Researcher: The target is 5-hydroxyisourate hydrolase from Saccharomycetales: MPPITCHILDTTLGQPAANVECDIRVLKDTFQHFATARTNSDGRVAEWVPAASDGHLLKSVGFENNQWTSLASGVYQIRFHTKNYFLERDGKTFFPFIDITFEVPNPPDNHYHVPLLLSNYGYSTYRGS

The starting antibody Fv is: VH: QVQLVQSGAEVKKPGASVKVSCKAFGYNFLISMIHWVRQAPGQGLEWVGWILIRVGATKYAQKFQGRVTMTRDTSISTAYMELSRLRSDDTAVYYCARYDWDAPDLDFDVWGQGTMVTVSS VL: DIQMTQSPSSVSASVGDRVTIACRASQDVRKKLNWYQQRPGKAPQLLIYAADKLLSGVPSRFSGSGSGTDFTLTINSLQPEDFATYYCQQYINFTFTFGGGTKLEIK

Folding the sequences together gives this model.
Amino acid sequence: MPPITCHILDTTLGQPAANVECDIRVLKDTFQHFATARTNSDGRVAEWVPAASDGHLLKSVGFENNQWTSLASGVYQIRFHTKNYFLERDGKTFFPFIDITFEVPNPPDNHYHVPLLLSNYGYSTYRGS
Amino acid sequence: QVQLVQSGAEVKKPGASVKVSCKAFGYNFLISMIHWVRQAPGQGLEWVGWILIRVGATKYAQKFQGRVTMTRDTSISTAYMELSRLRSDDTAVYYCARYDWDAPDLDFDVWGQGTMVTVSS
Amino acid sequence: DIQMTQSPSSVSASVGDRVTIACRASQDVRKKLNWYQQRPGKAPQLLIYAADKLLSGVPSRFSGSGSGTDFTLTINSLQPEDFATYYCQQYINFTFTFGGGTKLEIK
């Protein structure tokens, strides 16, 4: 239901990457963190929990009453906290985290999806559906 | 129109290898996962494995581990399955099927026509 | 590996009958279960995904139910074109296993 979703597949093990913390940020003068999520058992973010620190920021990206109901154009960044996922599985990784930056044009489409194909020492992304 | 077109029937002797191709049309090949499923004559469906086209990652059913290799050539939108050290019980129709790993509801919505592989003693 | 057991292995029925086919998983697969129809000499065709969701264009006489380990495909008011073999298939965590199939034959 949120206007921005993501999905992580662990390509080394061939399985969803569950319970990965994700932060989403919007570019103002600098990238401003406005919401947090964790991937579910399917490796998906289906819900963003708003950050409590700035009500003006939340409204500017389309939150109303703690619900992300619309999407503002702009530059967004998702930080995937992937290191602990590998450490919990006795793995090593090159990445302390992975940042994916993308642009939402004006006018926005209804939805943007950010898939992450993840391995210990590499990753790939593209605009999903 | 979305379709998968497979290579023609093969007759092989025990101990040989076979390589089956699956060419994709009408969609973005890079975003898909191609599955291989076989069916021995008069028998049920058996999953062999998948290849994730964008990065080439694979997963194989335990039964085929060590004998199967799945590859792709993105320049011609073609996936391949190679099965080695063939034996008579590998005689089957081999299907490829498209799967969108990233879709919210996962399904095998497009299948190839099948490739008969006969392993004669 | 997750084992999928279908029952019965075959069913004889008449046009207009109601038929149910069962599928049991050896482990919890949540709702990650598909149903396929296969006519002789043809590739399988998806009917139902996510245990209970009909693929677009599939007649409403087909329905699926279940979660966890026990699943059912139901066909209400059988039609002549429904005589085929049916397979369940689990897909949890990008592992994939088919059931043994249920052949539906005209009585």
């Amino acid at each position: 239901m949120p206007p921005i979703t993501c999905h992580i597949l662990d390509t080394t093990l061939g399985q969803p990457a569950a319970n990965v913390e994700c932060d989403i940020r919007v570019l103002k003068d600098t990238f401003q963190h406005f919401a947090t999520a964790r991937t579910n058992s399917d490796g998906r973010v289906a819900e963003w929990v708003p950050a409590a620190s700035d009500g003006h920021l939340l409204k500017s990206v389309g939150f109303e009453n703690n619900q992300w109901t619309s999407l503002a154009s702009g530059v967004y960044q998702i930080r995937f906290h992937t290191k602990n996922y590998f450490l919990e599985r006795d793995g090593k990784t090159f990445f302390p985290f992975i940042d994916i930056t993308f642009e939402v044009p004006n006018p926005p489409d209804n939805h943007y999806h950010v898939p992450l194909l993840l391995s210990n020492y590499g990753y790939s992304t593209y605009r999903g559906s | 129109q979305v379709q998968l077109v497979q290579s023609g029937a093969e007759v092989k002797k025990p101990g040989a290898s076979v390589k089956v191709s699956c060419k994709a049309f009408g969609y973005n090949f890079l975003i898909s996962m191609i599955h291989w499923v076989r069916q021995a004559p008069g028998q049920g469906l058996e999953w062999v494995g998948w290849i994730l086209i964008r990065v080439g990652a694979t997963k194989y059913a335990q039964k085929f581990q060590g004998r199967v290799t799945m590859t792709r050539d993105t320049s011609i939108s073609t996936a391949y399955m190679e099965l080695s050290r063939l034996r008579s019980d590998d005689t089957a129709v081999y299907y490829c099927a498209r799967y969108d790993w990233d879709a919210p509801d996962l399904d095998f919505d497009v299948w190839g026509q099948g490739t008969m592989v006969t392993v004669s003693s | 590996d997750i084992q999928m057991t279908q029952s019965p292995s075959s069913v004889s029925a008449s046009v207009g009958d109601r038929v149910t086919i069962a599928c049991r998983a050896s482990q919890d697969v949540r709702k990650k279960l598909n149903w396929y129809q296969q006519r002789p000499g043809k590739a399988p065709q998806l009917l139902i995904y996510a245990a209970d969701k009909l693929l677009s264009g599939v007649p409403s006489r087909f329905s699926g139910s279940g979660s966890g380990t026990d699943f059912t495909l139901t066909i209400n008011s059988l039609q002549p074109e429904d005589f085929a073999t049916y397979y369940c298939q689990q897909y949890i965590n990008f592992t994939f296993t088919f059931g043994g199939g249920t052949k539906l034959e005209i009585k």

Where do they meet?

Modeller: Every structure and outcome here is a computer prediction, not a measurement. H: and L: mark the antibody's heavy and light chains, each numbered sequentially; unprefixed residues are the target's.

The site is mostly strands. In CDR-H3, H:W101 lies against H7, L9, P115 and L117 and hydrogen-bonds to Y126, while H:D102 bonds to H7 and H113. CDR-H2 covers T11, G14 and L117, and L:F94 covers L9, Q15 and P16. L:R30 and L:K32 form salt bridges with the loop residue D42.

Researcher: Is the first round, H:S32→F/H:R54→L/H:P104→E, favourable for binding?

Modeller: Yes, it is predicted to be favourable and becomes the baseline. H:L54 keeps arginine's contacts with L117 and Y126, without bringing a charge to that greasy patch. H:E104 rests against the positive R44, which proline only grazes. Either could help, as could H:F32 indirectly, though it makes no lasting contact.

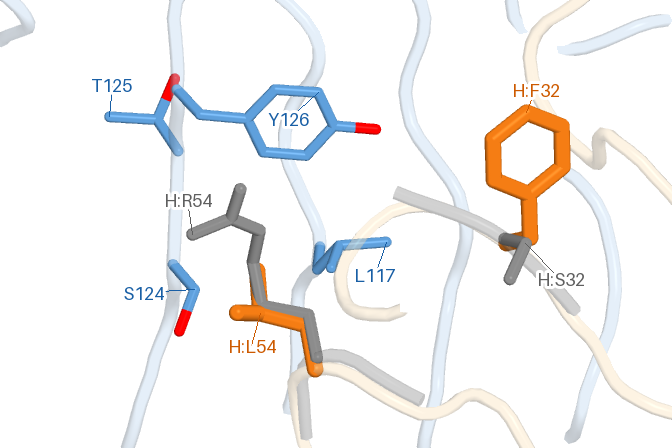
H:R54→L and H:S32→F with target L117, S124 and Y126, showing old side chains in gray, new ones in orange and target residues in blue. These views use one predicted model apiece and draw its polar contacts as dashes; some don't hold up in repeat predictions, and the text doesn't count them.

Researcher: Would H:F32→S/H:E104→P/L:I92→D leave binding unaffected?

Modeller: No, predicted binding drops, so the baseline stands. Proline again only grazes R44, and H:D102 trades its bonds to H7 and H113 for one to Y126. Neither of the other positions holds a target contact, so a shift in CDR-H3 is a plausible cause.

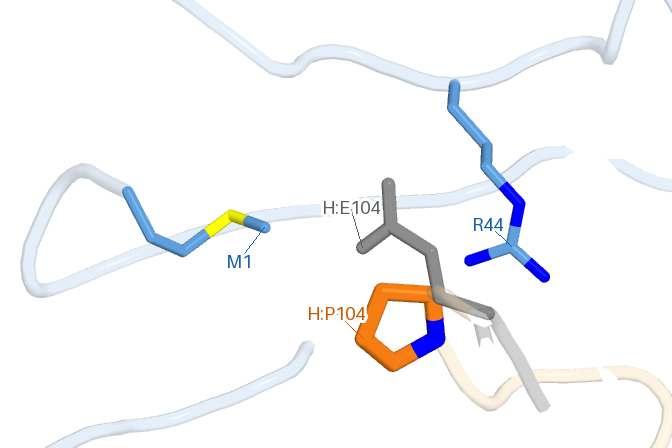
H:E104→P with target M1 and R44.

Researcher: How does H:I31→Q/H:L52→S/L:R30→I change affinity?

Modeller: It is predicted to lower it sharply. H:Q31 still meets Y126, but the small H:S52 scarcely reaches L117, and L:I30 loses arginine's hydrogen bond to S41 and salt bridge to D42. Both losses probably contribute.

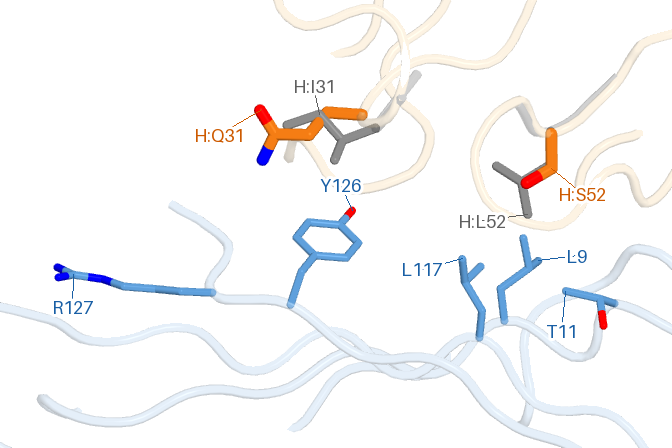
H:I31→Q and H:L52→S with target L9, T11, L117 and Y126.

Researcher: Could you say whether H:I31→D/H:W101→R/L:N93→W is favourable?

Modeller: It is modelled as very unfavourable. H:R101 still bonds to Y126 but gives up the ring's packing against H7, L9, P115 and L117, a largely nonpolar surface that likely suits a charge poorly. H:D31 leaves Y126, and H:D102 loses both histidine bonds. New contacts, including a bond from L:W93 to the S41 backbone, do not make up the difference.

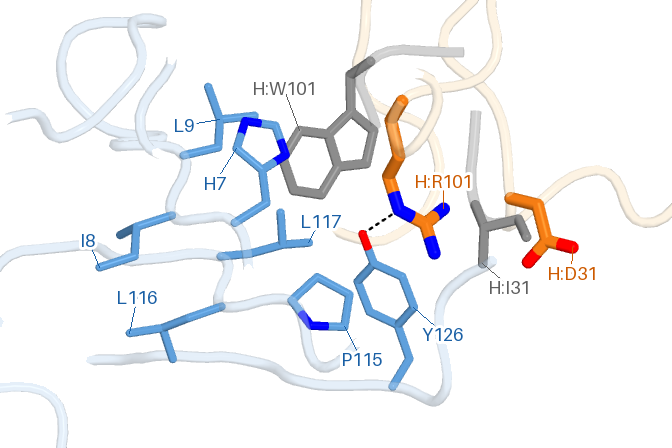
H:W101→R and H:I31→D with target H7, L9, P115, L117 and Y126.

Researcher: Is binding unaffected by H:W101→H/H:D102→Q/L:F94→N?

Modeller: No, computed binding falls steeply, and the antibody cannot be placed reliably. Judging only from the old contacts, two large aromatics around L9 give way to smaller polar groups, and the histidines lose their carboxylate partner.

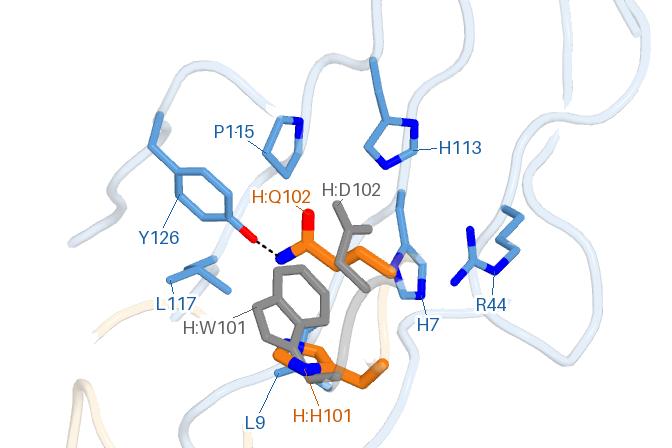
H:W101→H and H:D102→Q with target H7, L9, H113 and P115.

Researcher: What does H:W50→L/H:L54→V/L:R30→Q do to affinity?

Modeller: Expected affinity is much lower. H:L50 loses tryptophan's contact with G14, H:V54 keeps L117 but not Y126, and neutral L:Q30 loses D42 and only brushes S41. Shorter reach and lost charge are likely reasons.

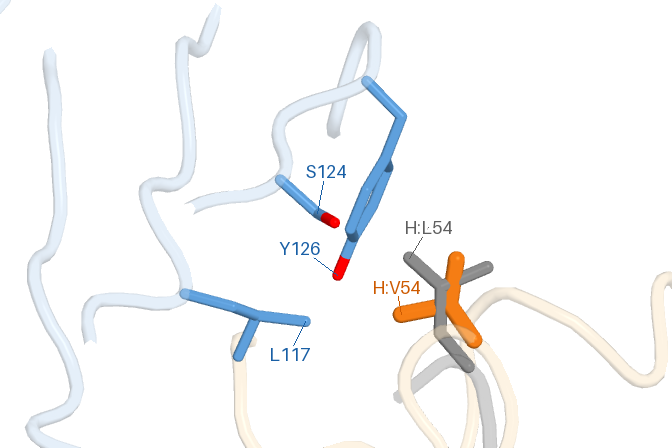
H:L54→V with target L117, S124 and Y126.

Researcher: Is H:I31→Y/H:L54→I/H:W101→R favourable?

Modeller: No, the prediction is strongly unfavourable, with no dependable structure to inspect. All three original side chains touch Y126. Losing the tryptophan is again a suspect, although it is not changed alone.

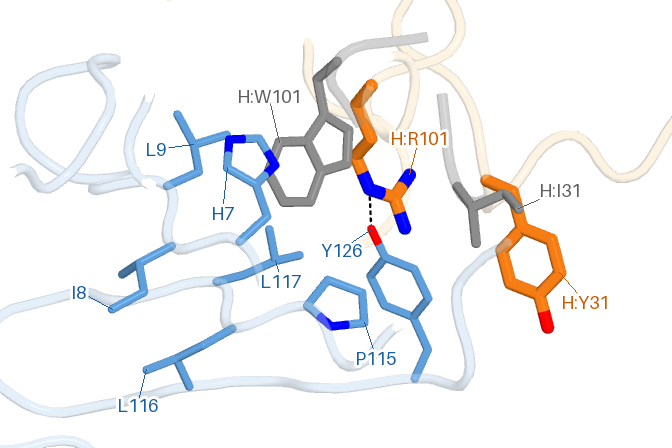
H:W101→R and H:I31→Y with target H7, P115, L117 and Y126.

Researcher: Would binding stay the same with H:I31→L/H:D102→Y/L:F94→P?

Modeller: No, modelled binding is far weaker, and the new contacts are uncertain. Bulky tyrosine may fit poorly where aspartate bonds to the histidines, and proline probably cannot cover L9, Q15 and P16 as phenylalanine does.

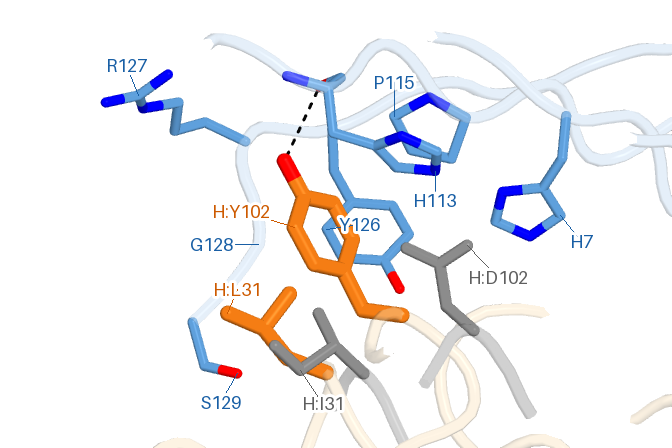
H:D102→Y and H:I31→L with target H7, H113 and Y126.

Researcher: How does H:I34→V/L:D52→S/L:F94→Y affect affinity?

Modeller: It raises predicted affinity, and all three changes join the baseline. L:Y94 keeps the ring against L9, Q15 and P16 and adds a hydrogen bond to H7. H:K59 also gains a bond to the L13 backbone. The hydroxyl is an appealing explanation, but the other two changes may act indirectly despite making no stable target contact.

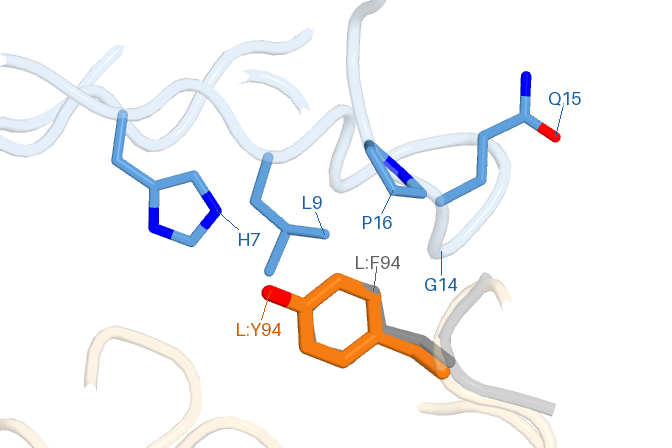
L:F94→Y with target H7, L9, Q15 and P16.

Researcher: Does H:W50→S/L:K32→N/L:Y94→T favour binding?

Modeller: No, it is computed to be much worse. H:S50 loses G14, and L:N32 loses the D42 salt bridge. L:T94 keeps L9 and bonds to the G14 backbone, but leaves H7, Q15 and P16, while H:K59 loses its own bond to G14. Small polar groups seem poor substitutes for these rings and this charge.

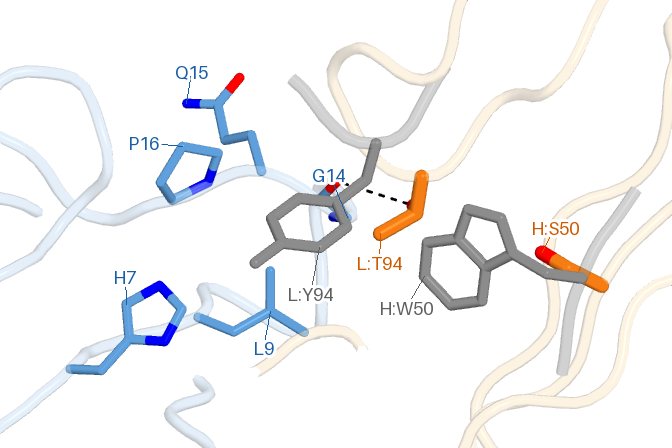
L:Y94→T and H:W50→S with target H7, L9, G14 and P16.

Researcher: Is it true that H:L52→K/H:L54→I/H:V55→T leaves binding unaffected?

Modeller: No, predicted binding drops greatly, and no reliable arrangement emerges. Both baseline leucines lean on L117, which H:V55 only skims. Lysine's charge beside that nonpolar residue is a possible cause.

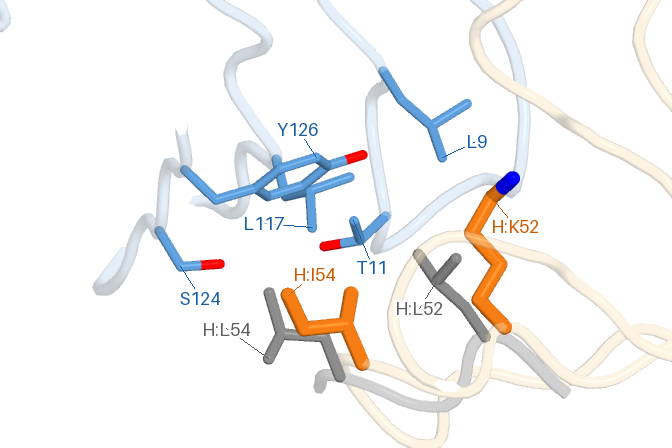
H:L54→I and H:L52→K with target L9, T11, L117 and Y126.

Researcher: How does affinity respond to H:E104→P/L:R30→K/L:Y94→F?

Modeller: It is expected to fall. H:P104 touches R44 but lacks the salt bridge glutamate makes in this baseline. L:K30 keeps S41 but loses D42, suggesting that arginine's reach or shape matters as well as its charge. L:F94 keeps the packing without the H7 bond.

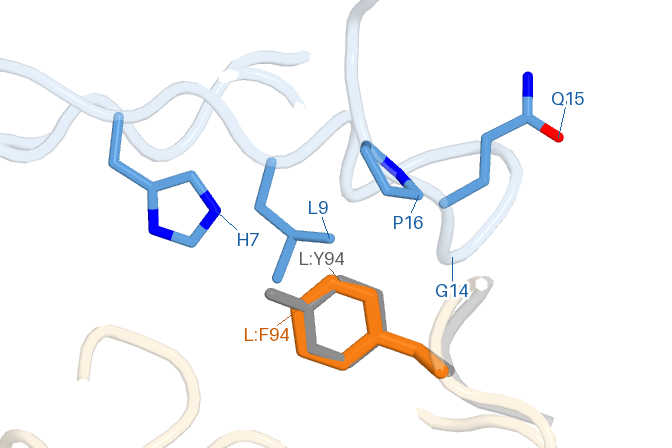
L:Y94→F with target H7, L9, Q15 and P16.

Researcher: Is H:L54→F/H:K59→R/H:D102→S a favourable set of changes?

Modeller: No, it is modelled as far worse. H:F54 adds contact with S124, but H:R59 loses the L13 bond. H:S102 keeps its backbone bond to R44 and loses both histidines, perhaps because serine is too short and uncharged.

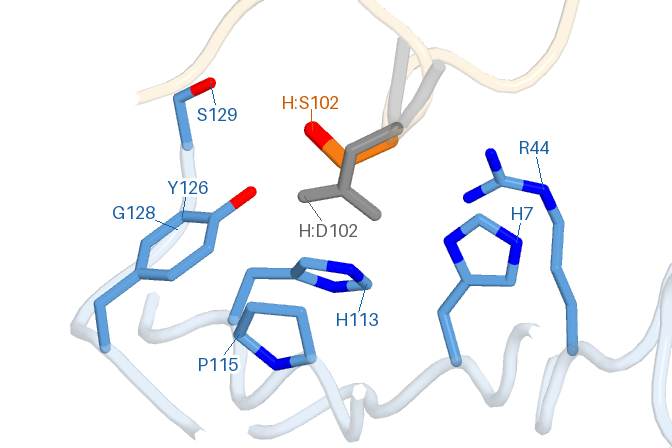
H:D102→S with target H7, R44 and H113.

Researcher: Would H:D107→A/L:L55→E/L:Y94→F leave binding as it is?

Modeller: Yes, predicted binding is essentially unaffected, and the baseline stays. The first two positions have no regular target contact. L:F94 keeps L9 and P16 but loses Q15 and the H7 bond, and some packing elsewhere slips. The ring therefore seems more important than the hydroxyl, unless the other changes compensate.

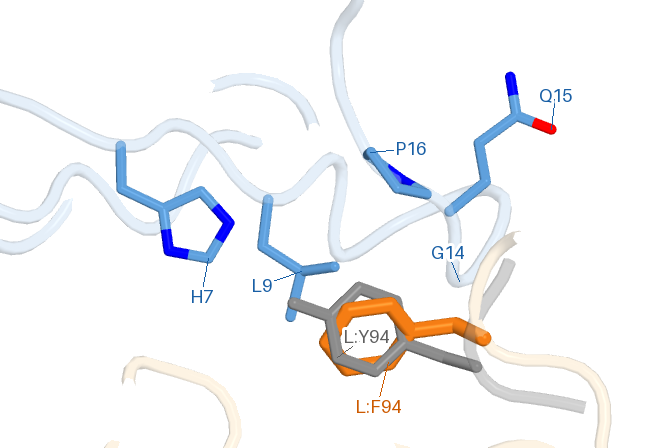
L:Y94→F with target H7, L9, Q15 and P16.

Researcher: How does H:L52→S/L:K32→L/L:N93→F change affinity?

Modeller: Computed affinity falls a long way, and the placement is too uncertain to read. The original residues meet L117, D42 and P16 respectively, so reduced nonpolar packing and a lost salt bridge are plausible causes.

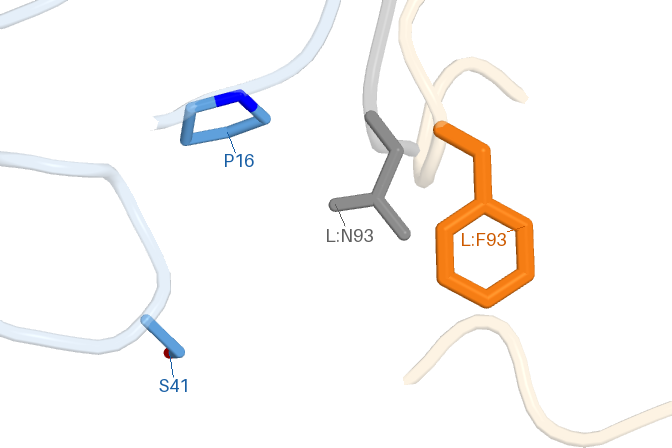
L:N93→F, laid onto the baseline's pose, with target P16 and S41.

Researcher: Could you say whether H:L52→I/H:E104→D/L:N93→D is favourable?

Modeller: It is predicted to be neutral and is not carried forward. H:I52 keeps L117 and adds L9 and T11, H:D104 keeps the R44 salt bridge, and L:D93 stays against P16, though H:K59 loses some contact. Similar side chains appear able to do the same jobs.

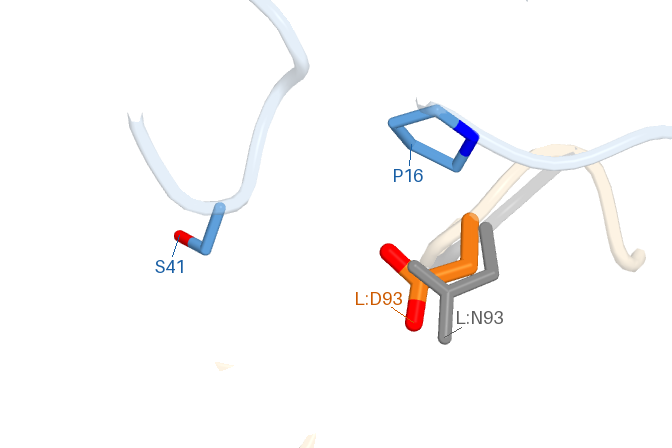
L:N93→D with target P16 and S41.

Researcher: Is binding unchanged by H:I31→V/L:R30→W/L:Y94→K?

Modeller: No, expected binding drops heavily. H:V31 retains Y126, but L:W30 loses D42 and hardly meets S41, and L:K94 keeps only L9. Losing the salt bridge and the aromatic cover together probably explains it.

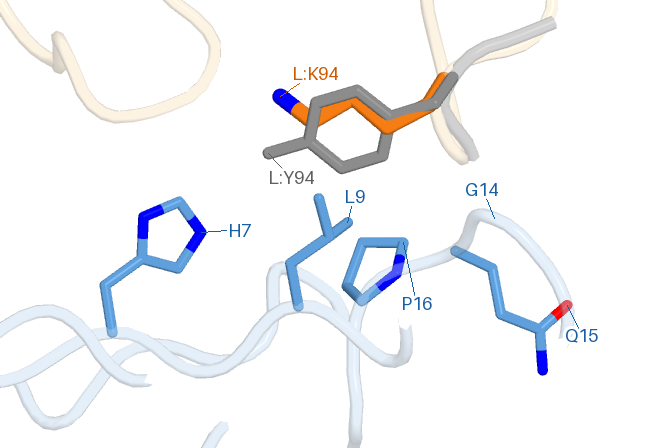
L:Y94→K with target H7, L9, Q15 and P16.

Researcher: Which design is best overall?

Modeller: The baseline from round nine, which carries H:S32→F/H:I34→V/H:R54→L/H:P104→E/L:D52→S/L:F94→Y. It has a confidently modelled interface and is predicted to bind better than the start: VH: QVQLVQSGAEVKKPGASVKVSCKAFGYNFLIFMVHWVRQAPGQGLEWVGWILILVGATKYAQKFQGRVTMTRDTSISTAYMELSRLRSDDTAVYYCARYDWDAEDLDFDVWGQGTMVTVSS VL: DIQMTQSPSSVSASVGDRVTIACRASQDVRKKLNWYQQRPGKAPQLLIYAASKLLSGVPSRFSGSGSGTDFTLTINSLQPEDFATYYCQQYINYTFTFGGGTKLEIK

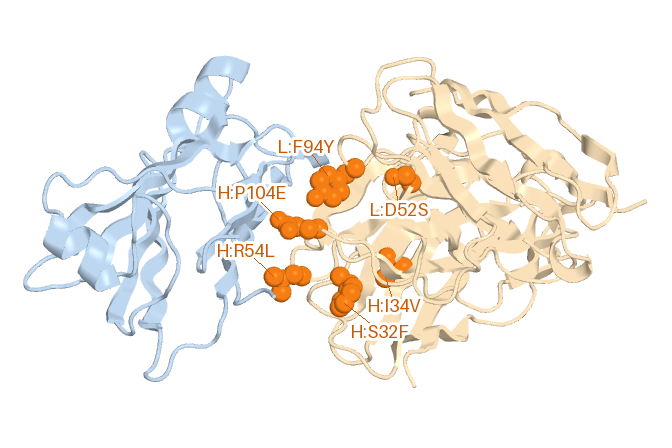
The final complex, with the target pale blue, the binder pale orange and side chains that differ from the start as orange spheres.

Researcher: What does this target want from a binder?

Modeller: The changes come in groups, so each position's role is an inference. The predictions favour tryptophan at H:101 over L9, P115 and L117, aspartate at H:102 for H7 and H113, and tyrosine or phenylalanine at L:94 over L9 and P16. Around these, they favour leucine or isoleucine at H:52 and leucine at H:54 against L117, with H:I31 on Y126 and H:W50 and H:K59 at G14.

They also favour complementary charges: arginine at L:30 and lysine at L:32 for D42, and glutamate or aspartate at H:104 for R44. They argue against shrinking the contacting aromatics, putting charged or small polar groups against L117, replacing the aspartate that holds the histidines, and breaking the salt bridges.